The target is a transmembrane efflux protein from Actinomycetes, or possibly one domain of it.

Target sequence: MLRGTVRARGGRPVEDARVTLLDAAGNVVDSLTTEADGSFRFVDLSSGEYTVIAAGYPPVATVLQVAGGGRTERDLLLGHED

Starting minibinder: SPIRALEAIQAEIETAPLDEREREKLRRAARQFEEMARRERSEARPQDPVDDLMAAFRAILRSSQ

The predicted pose of the binder on its target:
């Protein structure tokens, strides 16, 4: 499972932000919108490398590793440049 | 046009300092974002496939450094 929160600059959680998940091969494996508290969850993931993209002005993305059967937690900061 | 913007990013993917695994990952992602852009007709959509692909590109490029 991969879960986290989308936050704006200043730390406020962002509701209804589109979050898109790419696998290590570049496939879009899932897409959802954040809850009222800014939270998102992707379940039933194979272990491996993923890229998480959160919509914003500009959108933000990060590459991370997901352990098999484990939990991976990530906070995405909306509106920051890489 | 979002399609033209996606094509420009695809061209940048071919010249960026990426290894071949990362380049192929971005090629595949770009094709999927392009298909999403072609299927979607509404300008009210809250997310732009172009901006999403650029964010993924920057993240992968950063991770390869």
């Amino acid at each position: 499972m991969l879960r986290g929160t989308v936050r704006a600059r200043g730390g406020r959680p962002v509701e209804d932000a589109r979050v898109t998940l790419l696998d290590a091969a570049g496939n879009v494996v899932d897409s959802l919108t954040t809850e009222a508290d800014g939270s998102f969850r992707f379940v039933d993931l194979s272990s491996g490398e993923y890229t998480v993209i959160a919509a914003g002005y500009p959108p933000v993305a990060t590459v991370l590793q997901v352990a098999g059967g484990g939990r991976t937690e990530r906070d995405l900061l909306l509106g920051h440049e890489d | 046009s979002p399609i033209r913007a996606l094509e420009a990013i695809q061209a940048e993917i071919e010249t960026a300092p990426l290894d071949e695994r990362e380049r192929e990952k971005l090629r595949r992602a770009a094709r999927q974002f392009e298909e999403m852009a072609r299927r979607e007709r509404s300008e009210a959509r809250p997310q732009d496939p172009v901006d999403d692909l650029m964010a993924a590109f920057r993240a992968i490029l950063r991770s390869s450094q």

All structures and binding outcomes here are a model's in silico predictions, not measurements.

Q: Do the binder mutations p.Lys25Ala and p.Asp52Glu confer improved recognition of the target?

A: No, predicted recognition worsens sharply, and the starting design remains the current lead. In binder helix 2, Lys25 lies against target Ala24 to Gly26, forms a salt bridge with target Glu49 and hydrogen-bonds to target Thr51. In helix 3, Asp52 touches target Ile53. The variant cannot be placed reliably, perhaps because alanine lacks lysine's reach and charge, though the longer glutamate may contribute.

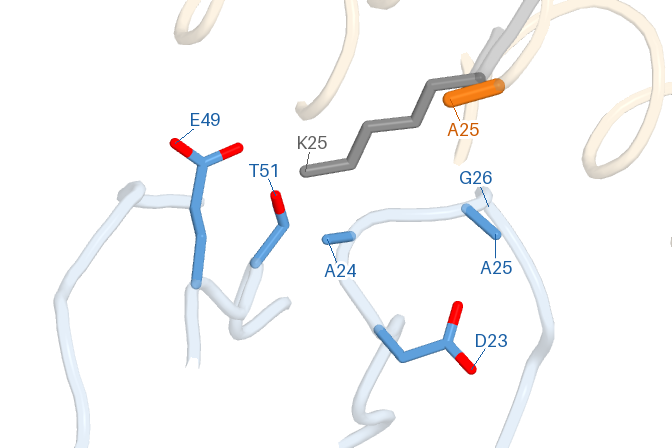
p.Lys25Ala overlaid on the earlier pose, with the old side chain gray, the new one orange and target residues, including Ala24, Glu49 and Thr51, blue. In every panel, a dashed line is a polar contact in that particular model; only those that persist from model to model count as bonds in the text.

Q: Do p.Ala44Ser and p.Ala56Phe do anything to binding at all?

A: Yes, they strengthen predicted binding, and both are kept. Binder loop position 44 has no lasting contact either way. In helix 3, Ala56 touches target Ile53, whereas Phe56 reaches target Leu22 and Thr51, suggesting that the ring covers a nonpolar patch on the strands. Binder Phe33 also gains target Leu22, although binder Arg21 loses its salt bridge to target Glu49.

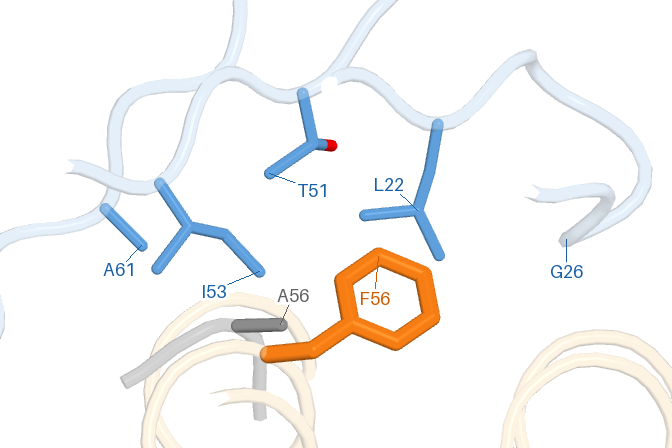
p.Ala56Phe beside target Leu22, Thr51 and Ile53.

Q: How does p.Lys25Ala with p.Phe56Gln stack up against the current lead?

A: Far behind it on predicted binding. The binder gives up the lysine that bonds to the backbone of target Ala24 and the ring on target Leu22, and no dependable pose emerges. Polar glutamine probably suits that patch poorly, but either loss could be responsible.

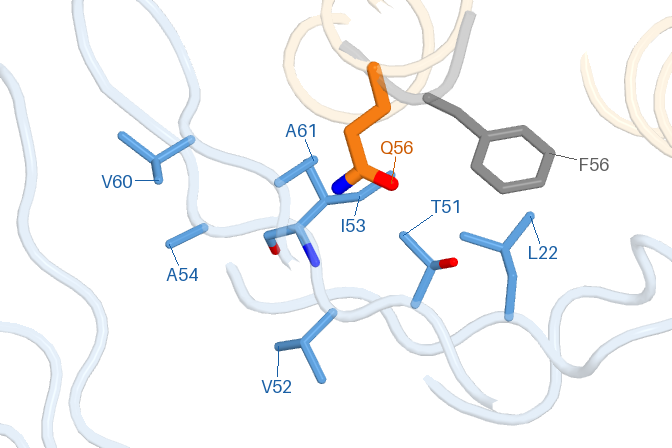
p.Phe56Gln overlaid on the earlier pose, near target Leu22, Thr51 and Ile53.

Q: Briefly: p.Ala55Arg plus p.Phe56Met, and binding?

A: Severely impaired in the model, with no clear placement. Binder Ala55, in helix 3, sits against target Pro59, where arginine may be too bulky. Methionine keeps binder position 56 nonpolar but lacks the flat ring that covers target Leu22.

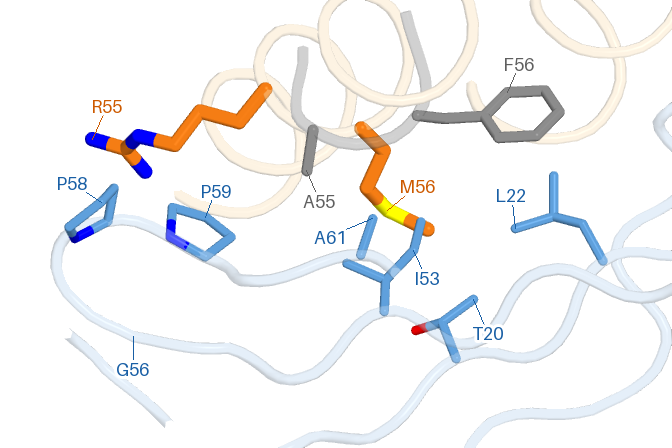
p.Ala55Arg and p.Phe56Met overlaid on the earlier pose, near target Leu22, Ile53 and Pro59.

Q: Do p.Arg45Leu and p.Ala55Gly improve recognition?

A: No, computed recognition is far worse and the pose uncertain. Leucine removes a binder loop charge near the similarly positive target Arg18, which might seem helpful. Glycine, however, deletes the methyl group touching target Pro59 and may loosen helix 3.

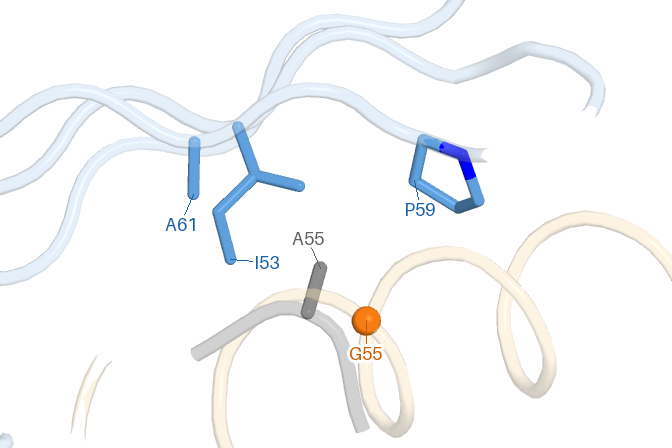
p.Ala55Gly overlaid on the earlier pose, near target Ile53, Pro59 and Ala61.

Q: Do p.Lys25Glu and p.Arg28His affect binding at all?

A: Yes, they greatly weaken predicted binding, leaving no trustworthy pose. Glutamate puts a negative charge where binder Lys25 pairs with target Glu49. Histidine may be too short to replace binder Arg28, which reaches from helix 2 to the backbone of target Ala25.

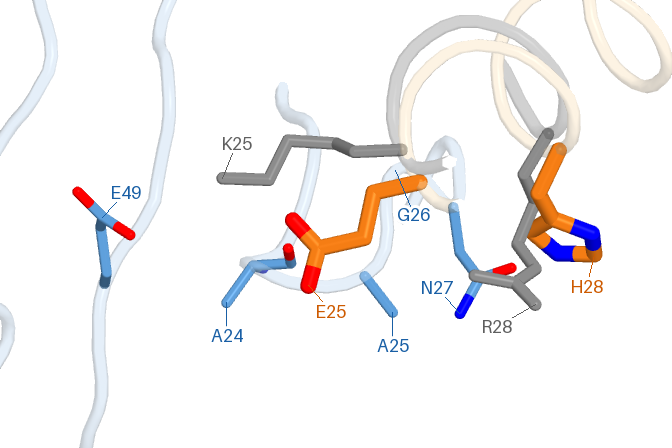
p.Lys25Glu and p.Arg28His overlaid on the earlier pose, near target Ala25, Gly26 and Glu49.

Q: How does p.Arg28Asn with p.Ala55Ser compare with the current lead?

A: It trails badly in modelled binding and has no settled position. Asparagine can form hydrogen bonds but probably lacks arginine's reach to target Ala25. Serine adds a hydroxyl at the nonpolar contact with target Pro59.

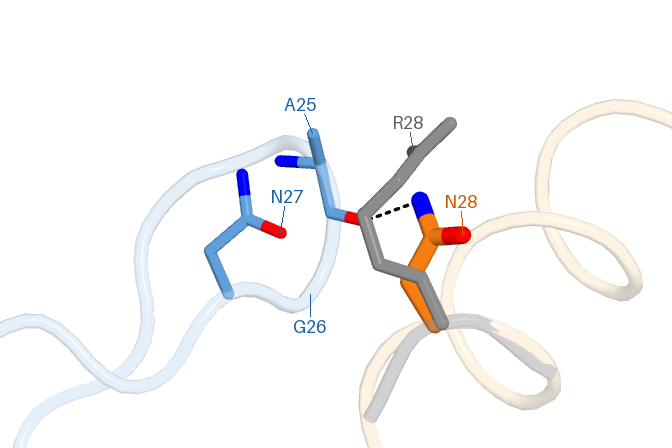
p.Arg28Asn beside target Ala25, Gly26 and Asn27.

Q: In short, what do p.Asp51Gln and p.Arg62Ser do to binding?

A: They are predicted to impair it heavily. In binder helix 3, Gln51 rests on target Pro59, which Asp51 only grazes, but Ser62 loses arginine's hydrogen bond to the backbone of target Ala61. The links from binder Asp48 to target Arg18 and binder Asp52 to target Thr20 also disappear. These polar losses may outweigh the added packing.

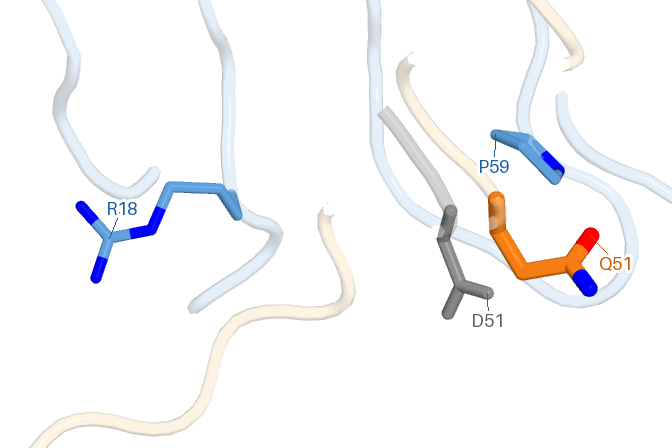
p.Asp51Gln beside target Arg18 and Pro59.

Q: Do p.Lys25Gln and p.Phe56Lys confer better recognition?

A: No, predicted recognition falls steeply, with no convincing arrangement. Neutral glutamine cannot form a salt bridge with target Glu49, and lysine brings a charge to the patch around target Leu22, where burying it is probably costly.

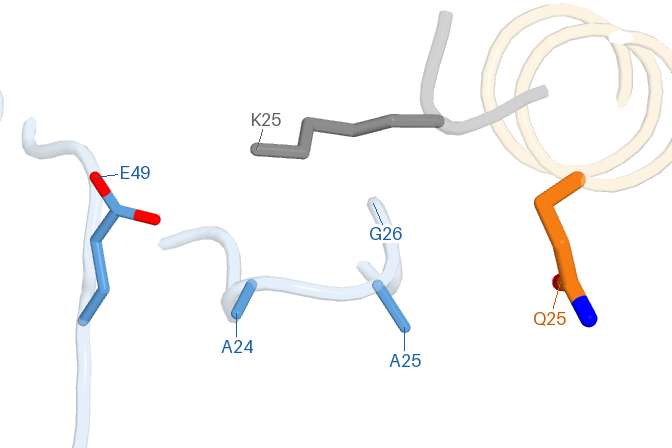
p.Lys25Gln overlaid on the earlier pose, near target Ala24, Ala25 and Glu49.

Q: Do p.Lys25Asn and p.Phe56Tyr make any difference to binding?

A: Yes, computed binding is much weaker, and the binder shifts. Its Asn25 has no stable hold on the target loop, while its Tyr56 leaves target Leu22 and Thr51 and just brushes target Ala61. The added hydroxyl may fit poorly, but this step cannot separate that from losing the lysine.

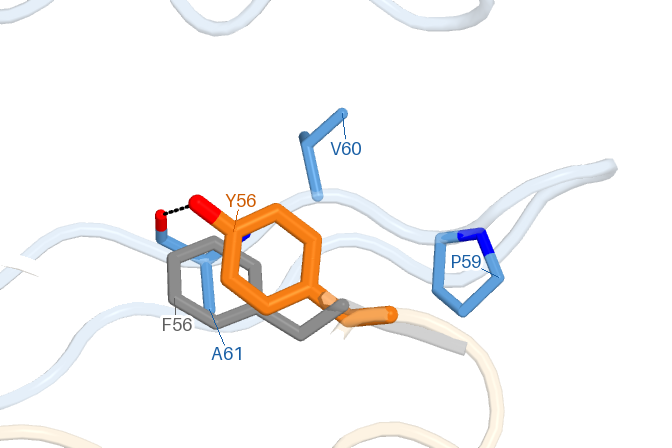
p.Phe56Tyr near target Pro59, Val60 and Ala61, with the old binder overlaid on the new pose.

Q: How does p.Gln32Asn with p.Asp52Thr measure up to the current lead?

A: Far behind it in predicted binding. Binder Gln32, in helix 2, hydrogen-bonds to the backbone of target Gly26 and Val28, and the shorter asparagine keeps only the first bond. Binder Thr52 trades aspartate's salt bridge to target Arg18 and hydrogen bond to target Thr20 for packing against target Thr20 and Ile53. Binder Asp48 also lets go of target Arg18.

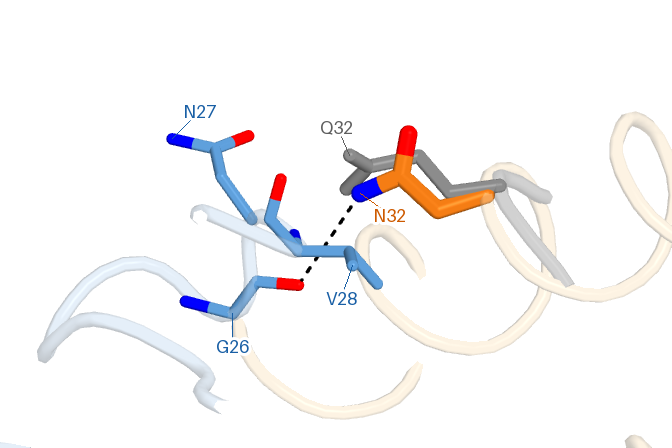
p.Gln32Asn beside target Gly26, Asn27 and Val28.

Q: Briefly: p.Asp52Thr plus p.Ser63Arg, and binding?

A: Predicted binding improves, and both join the current lead. Binder Thr52 again nestles against target Thr20 and Ile53. Late in helix 3, Arg63 replaces an unengaged serine, pairing with target Glu49 and touching target Val63. Since the previous step shares the threonine, p.Gln32Asn is the likelier cause of that decline.

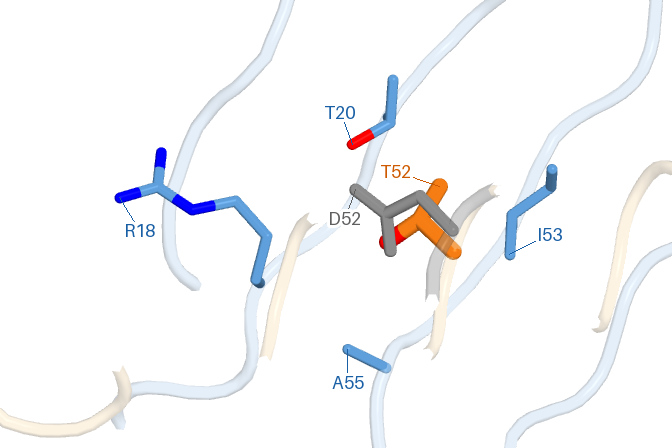
p.Asp52Thr beside target Arg18, Thr20 and Ile53.

Q: Do p.Gln32Arg and p.Gln47Lys improve recognition of the target?

A: No, modelled recognition worsens greatly, and the placement is unreliable. Arginine probably cannot reproduce the fit of glutamine's amide to target Gly26 and Val28. Binder Gln47, in helix 3, only skims target Tyr57, though a new charge there could also matter.

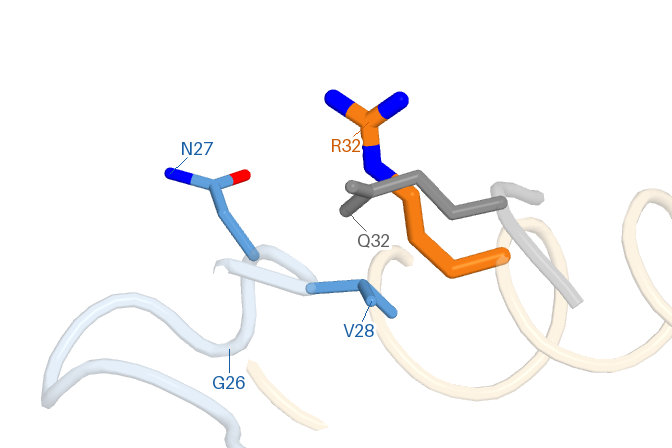
p.Gln32Arg beside target Gly26, Asn27 and Val28.

Q: Do p.Phe33Trp and p.Glu43Trp do anything to binding?

A: Yes, predicted binding weakens drastically, and the pose moves. Binder Phe33, in helix 2, lies on target Thr20, Leu22 and Val28, while the larger tryptophan meets target Leu22 and Ile53. In the binder loop, Trp43 forfeits glutamate's salt bridge to target Arg18. Both bulk and lost charge are plausible causes.

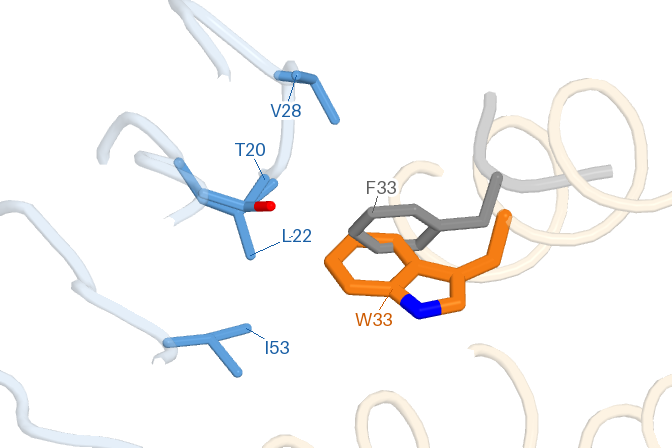
p.Phe33Trp beside target Thr20, Leu22, Val28 and Ile53.

Q: Where does p.Asp51Gln with p.Phe56Arg stand against the current lead?

A: Far behind on computed binding, without a credible pose. Arginine replaces a ring now spanning target Leu22, Thr51 and Ile53, probably a poor home for a charge. Yet p.Asp51Gln, beside target Pro59, also appears in an earlier setback and may share the blame.

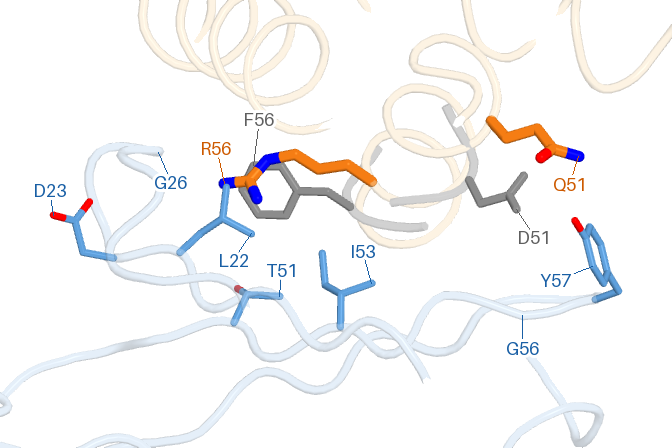
p.Asp51Gln and p.Phe56Arg overlaid on the earlier pose, near target Leu22, Thr51 and Ile53.

Q: In brief, what do p.Ala59Asn and p.Ser64Ala do to binding?

A: They improve it in the prediction, and both are carried forward. In binder helix 3, Asn59 settles against target Ala61, which alanine hardly reaches. Binder position 64 has no lasting contact either way, and binder Asp51 loses target Pro59. Better packing or alanine's preference for helices could explain the gain.

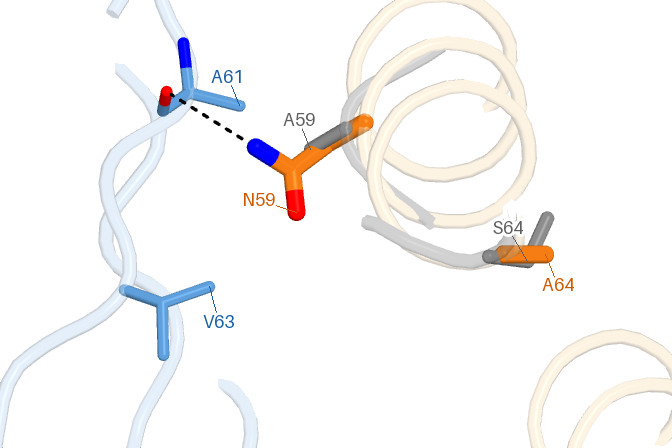
p.Ala59Asn and p.Ser64Ala with target Ala61 and Val63.

Q: Do p.Glu22Leu and p.Arg31Asp confer improved recognition?

A: No, predicted recognition is much worse, and the pose becomes doubtful. Neither original residue in binder helix 2 touches the target consistently, so the contacts do not explain this result.

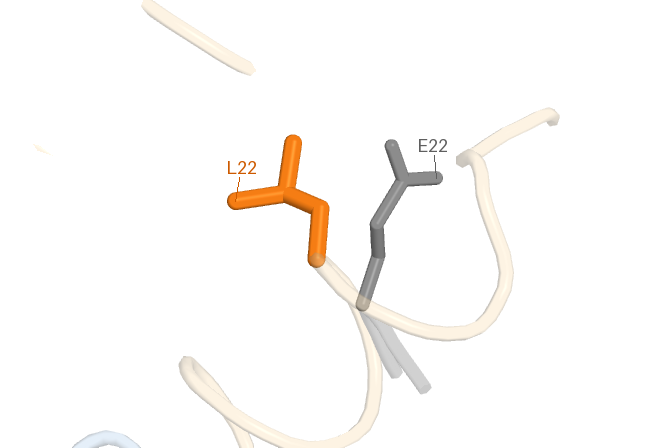
p.Glu22Leu, with no target residue near enough to draw.

Q: Do p.Phe33Leu and p.Ala55Asp change binding at all?

A: Yes, they sharply weaken modelled binding, with no secure placement. Leucine may cover target Thr20, Leu22 and Val28 less fully than the ring does, and aspartate brings a charge to the contact with target Pro59.

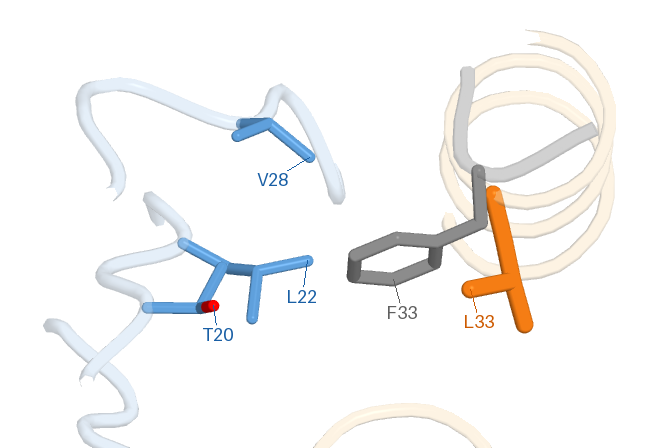
p.Phe33Leu overlaid on the earlier pose, near target Thr20, Leu22 and Val28.

Q: How does p.Phe33Asn with p.Asp48Tyr stack up against the current lead?

A: Far behind it on predicted binding, with the pose unresolved. Small, polar asparagine is probably a poor partner for target Leu22 and Val28. Tyrosine replaces a helix 3 aspartate whose charge complements the adjacent target Arg18.

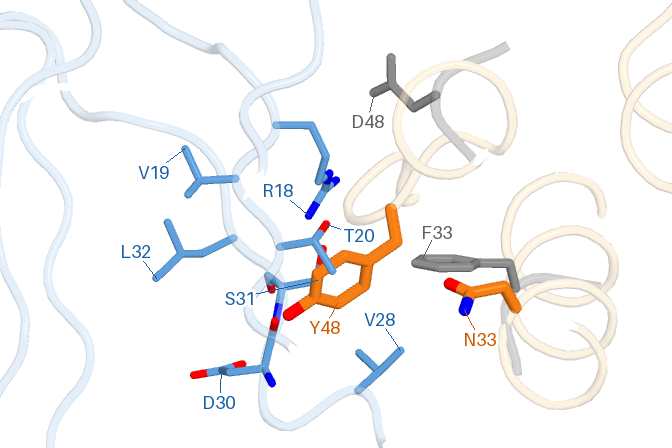
p.Phe33Asn and p.Asp48Tyr overlaid on the earlier pose, near target Arg18, Thr20 and Val28.

The best design carries p.Ala44Ser, p.Asp52Thr, p.Ala56Phe, p.Ala59Asn, p.Ser63Arg and p.Ser64Ala. It is predicted to bind far better than the start, with a confidently modelled interface.

Final sequence: SPIRALEAIQAEIETAPLDEREREKLRRAARQFEEMARRERSESRPQDPVDTLMAFFRNILRRAQ

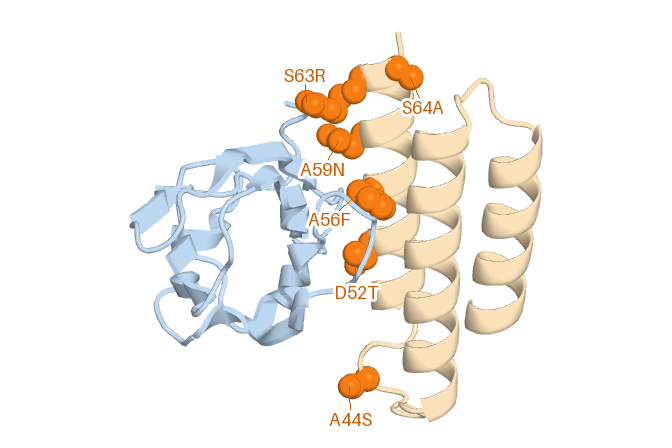
The final complex, with the target pale blue, the binder pale orange and side chains that differ from the start as orange spheres.

The predictions favor a binder that covers the target's strands with nonpolar surface: Phe33 on target Thr20, Leu22 and Val28, Phe56 on target Leu22, Thr51 and Ile53, and Thr52 on target Thr20 and Ile53. Alongside them, small binder Ala55 fits against target Pro59.

They also favor long polar side chains at binder Lys25, Arg28 and Gln32, which hydrogen-bond to the backbone of the target loop from Ala24 to Val28. At the edges, binder Asp48 meets target Arg18, binder Asn59 and Arg63 rest on target Ala61 and Val63 respectively, and binder Arg62 pairs with target Glu81. The salt bridges to target Glu49 are absent from the final model, so they may be dispensable.

The predictions argue against shortening the binder residues that hold that loop, putting polar or charged groups at 55 or 56, or resizing the side chains at 32, 33 and 55. Because every step changes two residues, these preferences for single positions remain inferences.